# Designing a minibinder for a DUF7793 domain-containing protein

The target is a DUF7793 domain-containing protein from a Flavobacteriales bacterium.

Target sequence: MLPLGKARPFELWREQDRLHLHLASGTRVGVREMKELLRLIEALDPGRMCPVLYWQDELVQVDVRARDLLRRACRGQGRAVGFVVRDVADRVQGNFFQRFHRPRFPFRVCHDQEDALRWFRERRQAIQLGMPR

Starting binder: SLPEGPYRISFEFLRPDELSEELLALEGEVEEDDLYLIFEIEFADGASAAFRLRVPEDDPEKEDAVIDEGVRRLQEAARRHQ

Co-folded model of the target and the binder:
């Protein structure tokens, strides 16, 4: 289902094998917003089985404290997040997050939706075959 | 847990001066300077539901309870739609 009107700040939905998260232009994510996102994600998929396909519009800001909350909430076996980048700014932001913040959940900068979906399939297959504890 | 889609959930935290007329018309009184959590859920057939909840900023446990209540209302709306 694609939106027909103005984008809302936080849009979240579930498909059969993944969650989608989109943040509209100018959205700011503080601790309050992050708590809500995490609660909604848990409600959509309480088994932590589906990866999240994430993308954002311009000028999205995530507060340091909100990033810290995310890292605490996802220790160890957090769900996979594929950040589908739209431009160089997104790619730099995602690469920086991965290298310097070192998320404790599976996180990957993906160049388009198909790249993210391929990665999700690879992860699902590896888990089924390797079943690490 | 929420049923599998298709539906779209959105939310926003707003102050009274940021509420549109449609959001002000939702149930519940609006107090000056209070913070509000707006939820919307849109279904594939175009039907939608929206909720406006007052968020107490001076008590983190009460704030968490409002967030949980919002989730519960979304779950109920999704269940009733099916």
């Amino acid at each position: 289902m694609l939106p027909l009107g103005k984008a809302r700040p936080f849009e979240l939905w579930r498909e059969q094998d993944r969650l989608h998260l989109h943040l509209a232009s100018g959205t700011r994510v503080g601790v309050r917003e992050m708590k809500e996102l995490l609660r909604l994600i848990e409600a959509l998929d309480p088994g932590r089985m589906c990866p999240v396909l994430y993308w954002q519009d311009e000028l999205v800001q995530v507060d340091v404290r909100a990033r810290d909350l995310l890292r605490r909430a996802c220790r160890g076996q957090g769900r996979a997040v594929g950040f589908v980048v739209r431009d160089v700014a997104d790619r730099v932001q995602g690469n920086f997050f991965q290298r310097f913040h070192r998320p404790r959940f599976p996180f990957r900068v993906c160049h388009d939706q198909e790249d993210a979906l391929r990665w999700f399939r690879e992860r699902r297959q590896a888990i089924q075959l390797g079943m690490p504890r | 847990s929420l049923p599998e889609g298709p539906y779209r959930i959105s939310f926003e935290f707003l102050r009274p001066d940021e509420l549109s007329e449609e959001l002000l018309a939702l149930e519940g009184e609006v107090e000056e300077d209070d913070l509000y959590l707006i939820f919307e859920i849109e279904f594939a057939d175009g039907a939608s539901a929206a909720f406006r909840l007052r968020v107490p900023e001076d008590d983190p446990e009460k704030e968490d309870a409002v967030i949980d209540e919002g989730v519960r209302r979304l779950q109920e709306a999704a269940r009733r739609h099916q």

Nothing here has been measured: the structures and all effects on binding are model predictions.

## The binder's second helix and neighbouring strands

The first variant changes E to A at position 63, in the binder's second helix, where the glutamate forms a salt bridge with target R32. It underperforms the starting design in silico. Alanine makes no lasting contact, the pose shifts, and binder E57 and V71 lose their contacts with target R32 and R39. A side chain that reaches the target here may help hold the pose. The starting design remains the reference, the best so far and the base for the next change.

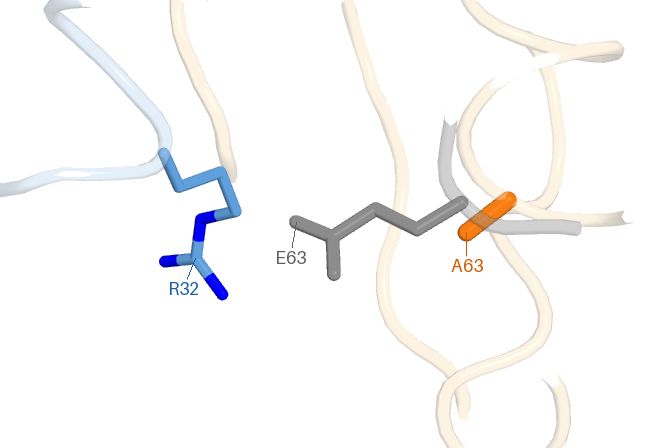
E to A at position 63 beside target R32, with the old side chain gray, the new one orange and target residues blue. Here and below, any dashes link polar atoms that lie close in one sampled model; the text follows the consensus of the predictions, so the two can differ.

Binder R8, on the first strand, pairs with target E11 and lies against W13. Changing R to V at position 8 leaves predicted binding about the same. Valine touches both residues without a salt bridge, so the charge appears dispensable. The reference keeps its arginine.

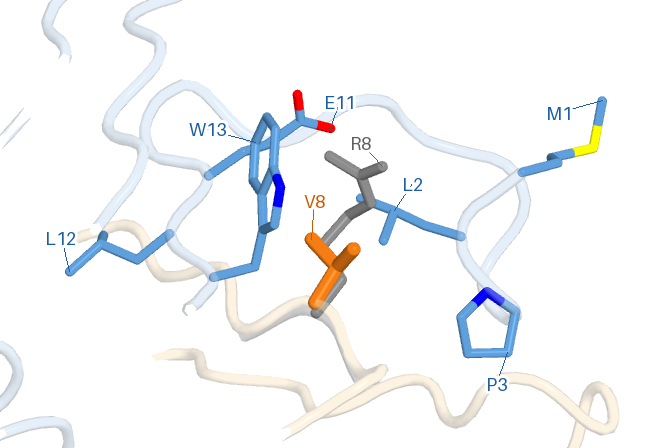
R to V at position 8, with target E11, L12 and W13.

On the second strand, F to E at position 39 replaces a ring that rests against target E36 and L40. The modelled interface improves greatly, and this variant becomes the reference. The new glutamate's own contacts do not explain the gain, since it sits near the like charge of target E36. Elsewhere, binder L37 now meets E36 and binder E63 adds a salt bridge to target K35. Perhaps removing the bulky ring lets the surrounding residues settle against the target helix.

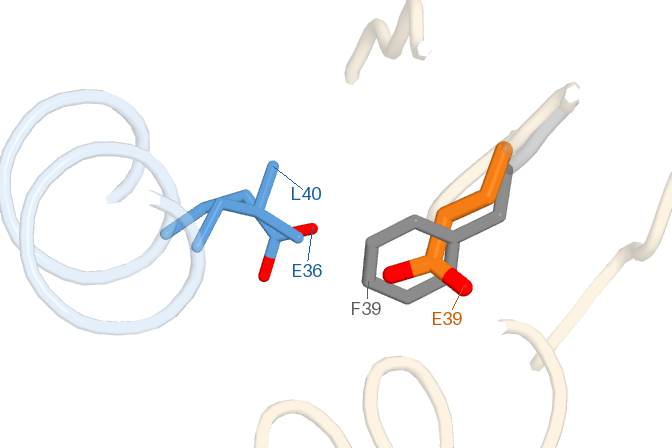
F to E at position 39, with target E36 and L40.

Binder E63 now bridges to both target R32 and K35, and the next change is E to I at position 63. The predicted effect is neutral, so the glutamate stays. Isoleucine lies against R32, and binder A50 gains contact with target L4. In this background, a side chain that still reaches the target seems sufficient even without a charge.

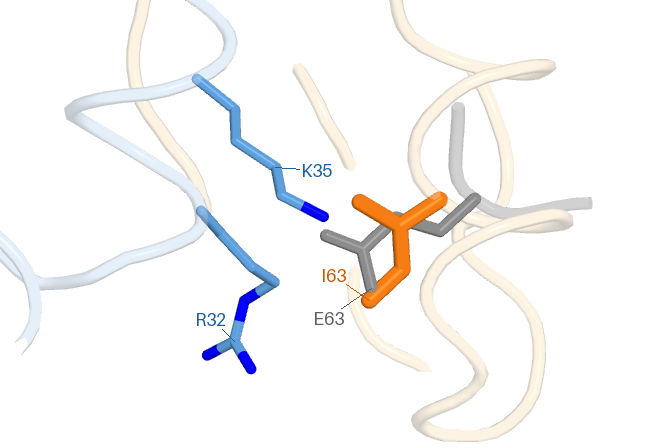
E to I at position 63, with target R32 and K35.

Further along the second helix, Q to A at position 75 shortens a side chain that only grazes target A43. Predicted binding is stronger, and the change joins E39 in the reference. Alanine has no persistent target contact, so the contacts offer no clear reason. Its preference for helices could contribute.

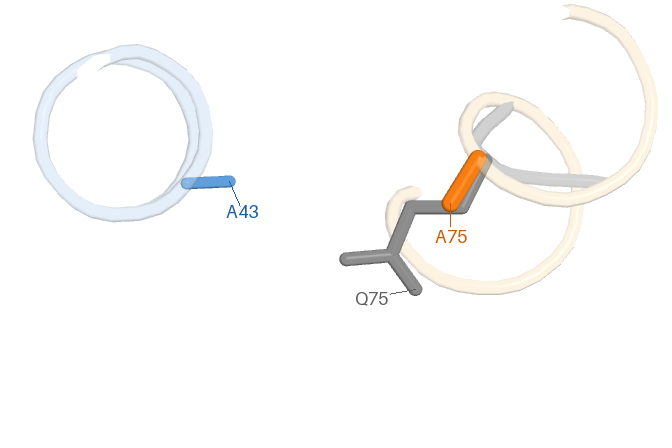
Q to A at position 75, with target A43.

## The strands facing target E36

Binder F11, on the first strand, makes a backbone hydrogen bond with target F10, and it nestles among target F10, L12, E36, L37 and L40. With F to M at position 11, the modelled interface deteriorates sharply. Methionine keeps the backbone bond and touches F10, E33, E36 and L37, but loses L12 and L40. A slender, flexible chain probably fills this largely hydrophobic pocket less well than a ring. F11 is retained.

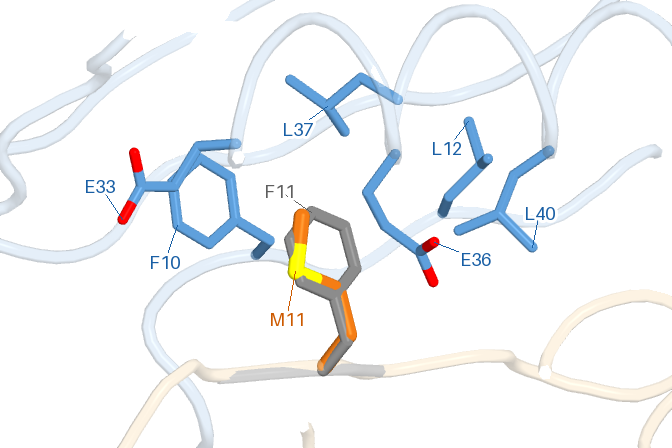
F to M at position 11, with target F10, L12, E36, L37 and L40.

E to Q at position 39 neutralizes the binder glutamate lying close to target E36. This variant performs on a par with the reference in silico and is not carried forward. Glutamine hydrogen bonds to E36, which looks more comfortable than adjacent like charges but brings no clear gain. The earlier improvement therefore probably owes more to losing phenylalanine than to adding a charge.

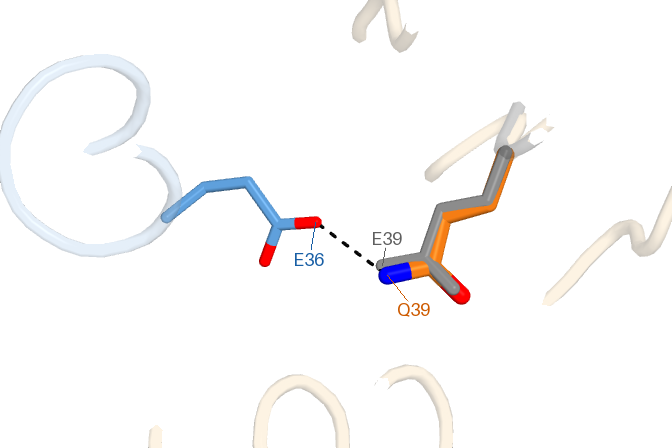
E to Q at position 39, with target E36.

Binder L37, also on the second strand, leans on target E36. The change L to Y at position 37 is predicted to diminish binding severely. Tyrosine still touches E36 and adds a hydrogen bond to it. However, binder R15 comes near the like charge of target R32, and at target R39, binder V71 loses contact while binder D64 gains a hydrogen bond involving the backbone. These rearrangements suggest that the ring is too bulky for the space.

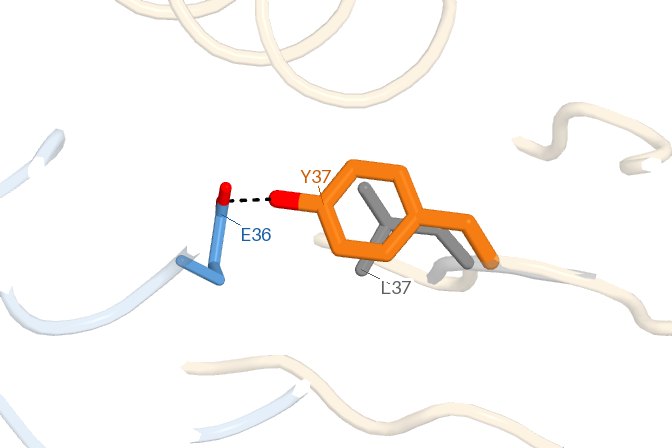
L to Y at position 37, with target E36.

L to F at position 37 puts a ring without the hydroxyl in place of the same leucine against target E36. The predicted effect is strongly negative. The model cannot place this binder reliably, so there are no new contacts to interpret. Taken together, the two aromatic variants point toward ring bulk as the problem, and the reference keeps leucine.

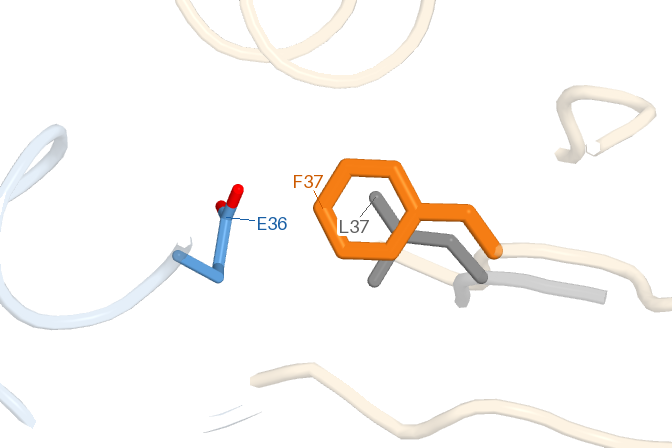
L to F at position 37, with target E36.

## The binder's helices and first strand

In the first helix, L to Q at position 23 alters a residue that touches target L4, in the loop near the target's N-terminus. Predicted binding hardly moves, and the reference stands. Glutamine keeps no regular target contact, so this hydrophobic touch probably contributes little.

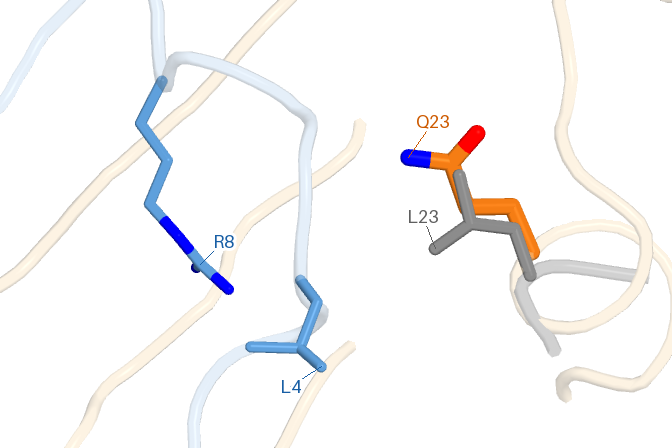
L to Q at position 23, with target L4 and R8.

F to L at position 11 returns to the binder ring enclosed by target F10, L12, E36, L37 and L40. The variant underperforms the reference by a wide margin in silico and is set aside. Leucine contacts F10, E36 and L37 but misses L12 and L40, and the backbone bond to F10 disappears. New contacts between binder D64 and target R39, including a salt bridge, do not compensate. As with methionine, hydrophobicity seems insufficient without the ring's size and shape.

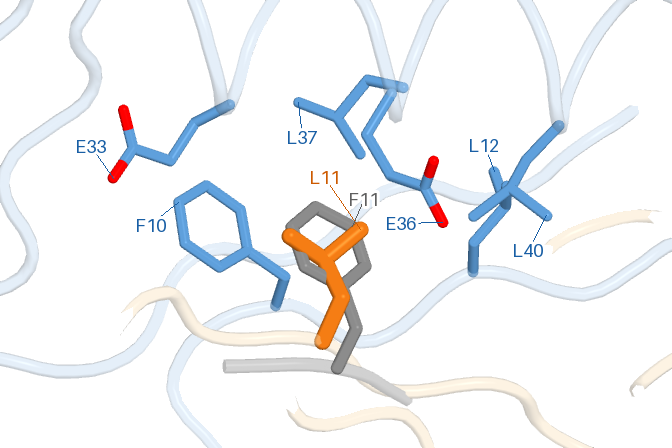
F to L at position 11, with target F10, L12, E36, L37 and L40.

Binder E22 also rests against target L4 from the first helix. After E to A at position 22, the modelled interface is essentially unchanged, so the reference stays as it is. Alanine just brushes target P3, while binder E40 comes against L4. The long side chain at 22 appears unnecessary.

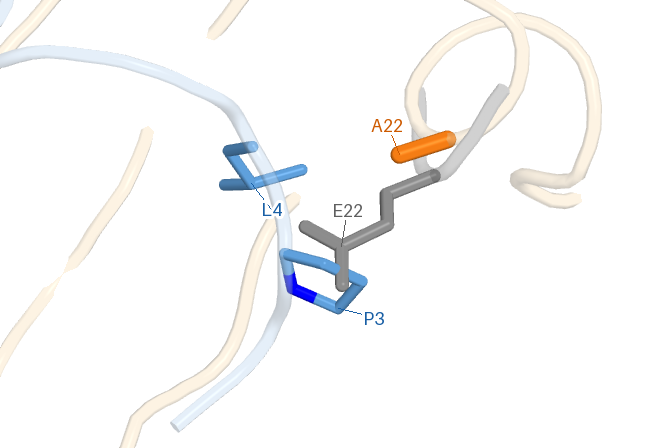
E to A at position 22, with target P3 and L4.

In the current reference, binder R8 lies against target W13 without its original salt bridge. R to M at position 8 makes no appreciable difference to predicted binding and is not adopted. Methionine touches the target's R8, E11 and W13. Arginine, valine and methionine all reach W13, which may be all that this position needs to do.

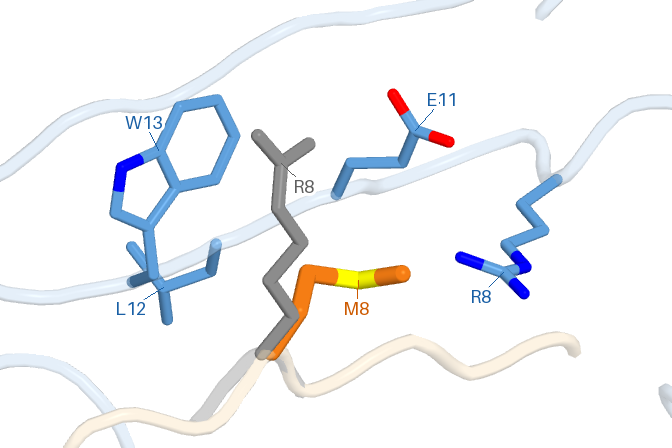
R to M at position 8, with target R8, E11 and W13.

D to R at position 64 reverses the charge of a second-helix residue that forms a salt bridge with target K35. The predicted effect is negligible, and aspartate stays. Arginine makes no sustained contact with the target. The bridge may be redundant, since binder E63 also pairs with K35 in the reference.

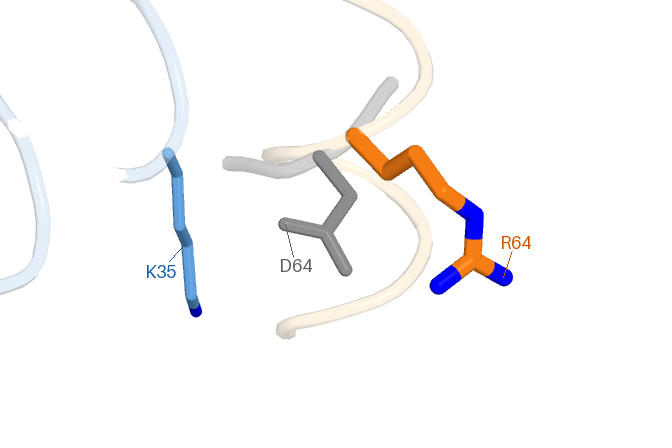
D to R at position 64, with target K35.

F to R at position 11 puts a charged chain where the binder's ring meets target F10, L12, E36, L37 and L40. Predicted binding is far weaker, so phenylalanine remains. Arginine touches F10, E33 and E36 and forms a salt bridge with E36, but gives up L12, L37, L40 and the backbone bond. Binder F13 also loses E36, while binder D64 and V71 gain contacts with target R39 and L40, respectively. The likely cost is again a poorly filled pocket, which these additions cannot offset.

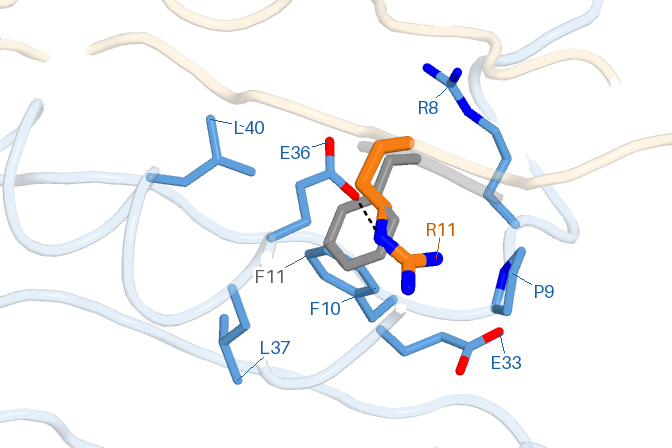
F to R at position 11, with target F10, E33, E36, L37 and L40.

## Around target R32 and the N-terminal loop

Binder L35 sits on the second strand against target R32. With L to H at position 35, the variant matches the reference in silico without replacing it. Histidine preserves the contact and adds a hydrogen bond to R32, and binder S48 now touches target P3. This site seems to accept either a polar or a nonpolar neighbour for the arginine.

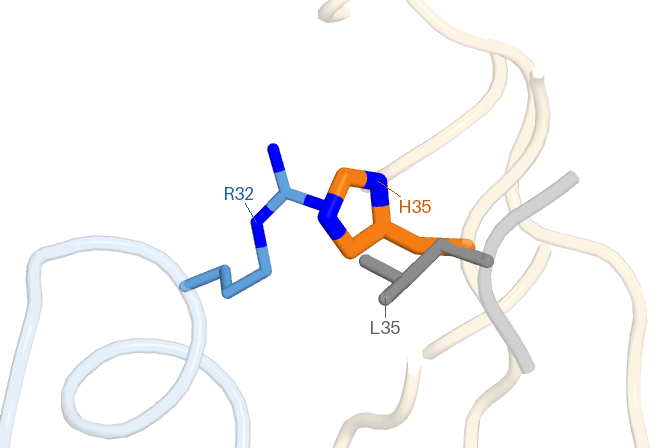
L to H at position 35, with target R32.

E to V at position 40 alters a second-strand residue that only skims target P3, L4 and R8. Predicted binding holds steady, and the change is left out. Valine settles against P3, but a small hydrophobic contact with this loop apparently adds little.

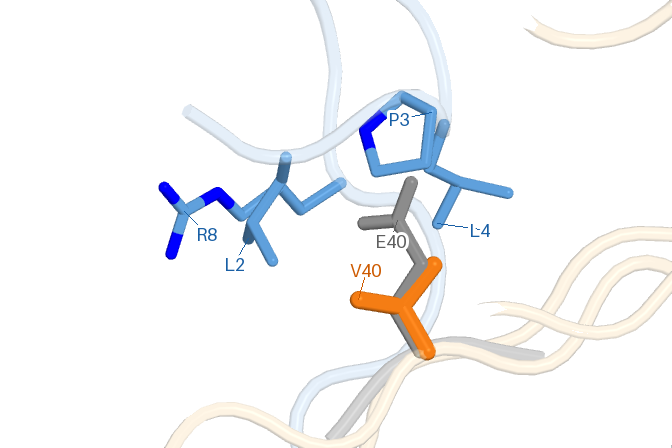
E to V at position 40, with target P3, L4 and R8.

E to Q at position 63 removes the charge behind the binder's salt bridges to target R32 and K35. The modelled interface is about as good as before, and the reference keeps E63. Glutamine hydrogen bonds to K35. Like isoleucine and unlike alanine, it stays in touch with the target, which suggests that reach matters more than charge. Alanine was tried only in the starting design, though, so the comparison is imperfect.

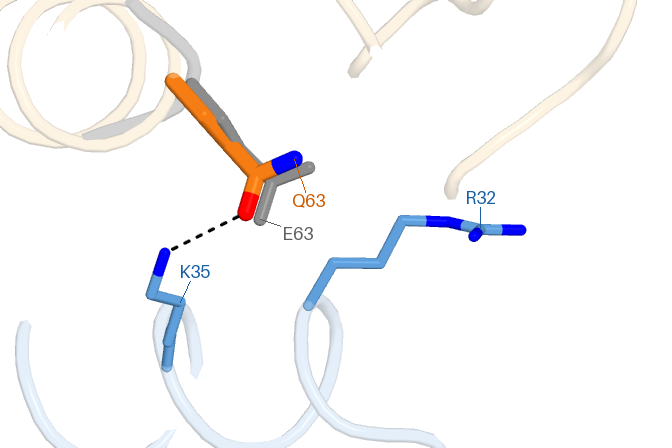
E to Q at position 63, with target R32 and K35.

E to D at position 22 shortens the binder side chain lying against target L4 while keeping its charge. This is predicted neither to boost nor to diminish binding, and it is not kept. Aspartate makes only glancing contact with L4. As with alanine, loosening this contact seems to cost little.

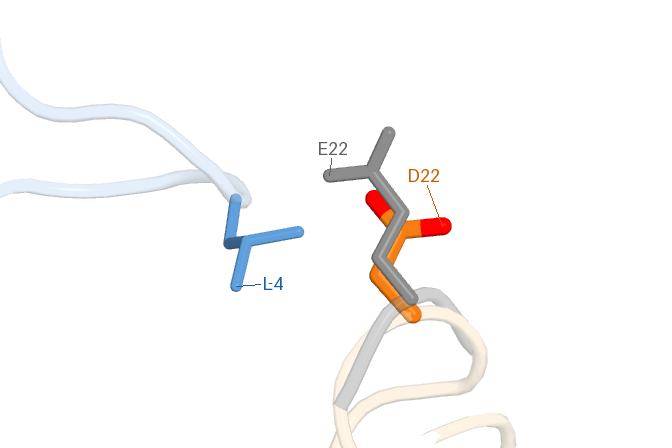
E to D at position 22, with target L4.

## What this target wants from a binder

The best design overall carries F to E at position 39 and Q to A at position 75. It far outperforms the starting design in silico, and its interface is modelled with confidence.

Final binder: SLPEGPYRISFEFLRPDELSEELLALEGEVEEDDLYLIEEIEFADGASAAFRLRVPEDDPEKEDAVIDEGVRRLAEAARRHQ

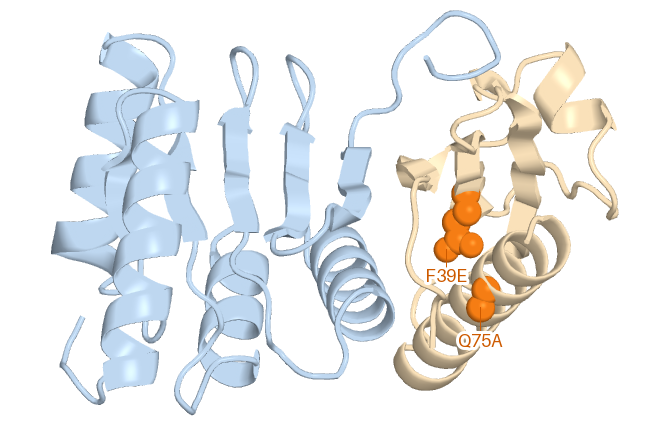
The final complex, with the target pale blue, the binder pale orange and the side chains that differ from the start shown as orange spheres.

The predictions favor a binder whose first strand pairs with the target's, through backbone hydrogen bonds from binder I9 to target L12 and from binder F11 to target F10. The clearest side-chain preference is phenylalanine at 11, which reaches target L12 and L40 where methionine, leucine and arginine do not. Binder L2, Y7, F13, I67, D68 and V71 also line the modelled interface, but were never varied, so their preferences are unknown.

Facing target E36, the predictions favor leucine at binder position 37 and a polar residue, glutamate or glutamine, at 39. The aromatic rings tried at these positions are the thing to avoid. On the second helix, they favor alanine over glutamine at 75, and a side chain at 63 long enough to meet target R32 or K35, whether charged or not.

Binder positions 8, 22, 23, 35, 40 and 64 tolerate the changes tried, with no clear predicted gain. Across these variants, the models favor filling the pocket at 11 and avoiding bulk at 37 and 39 over adding individual hydrogen bonds or salt bridges.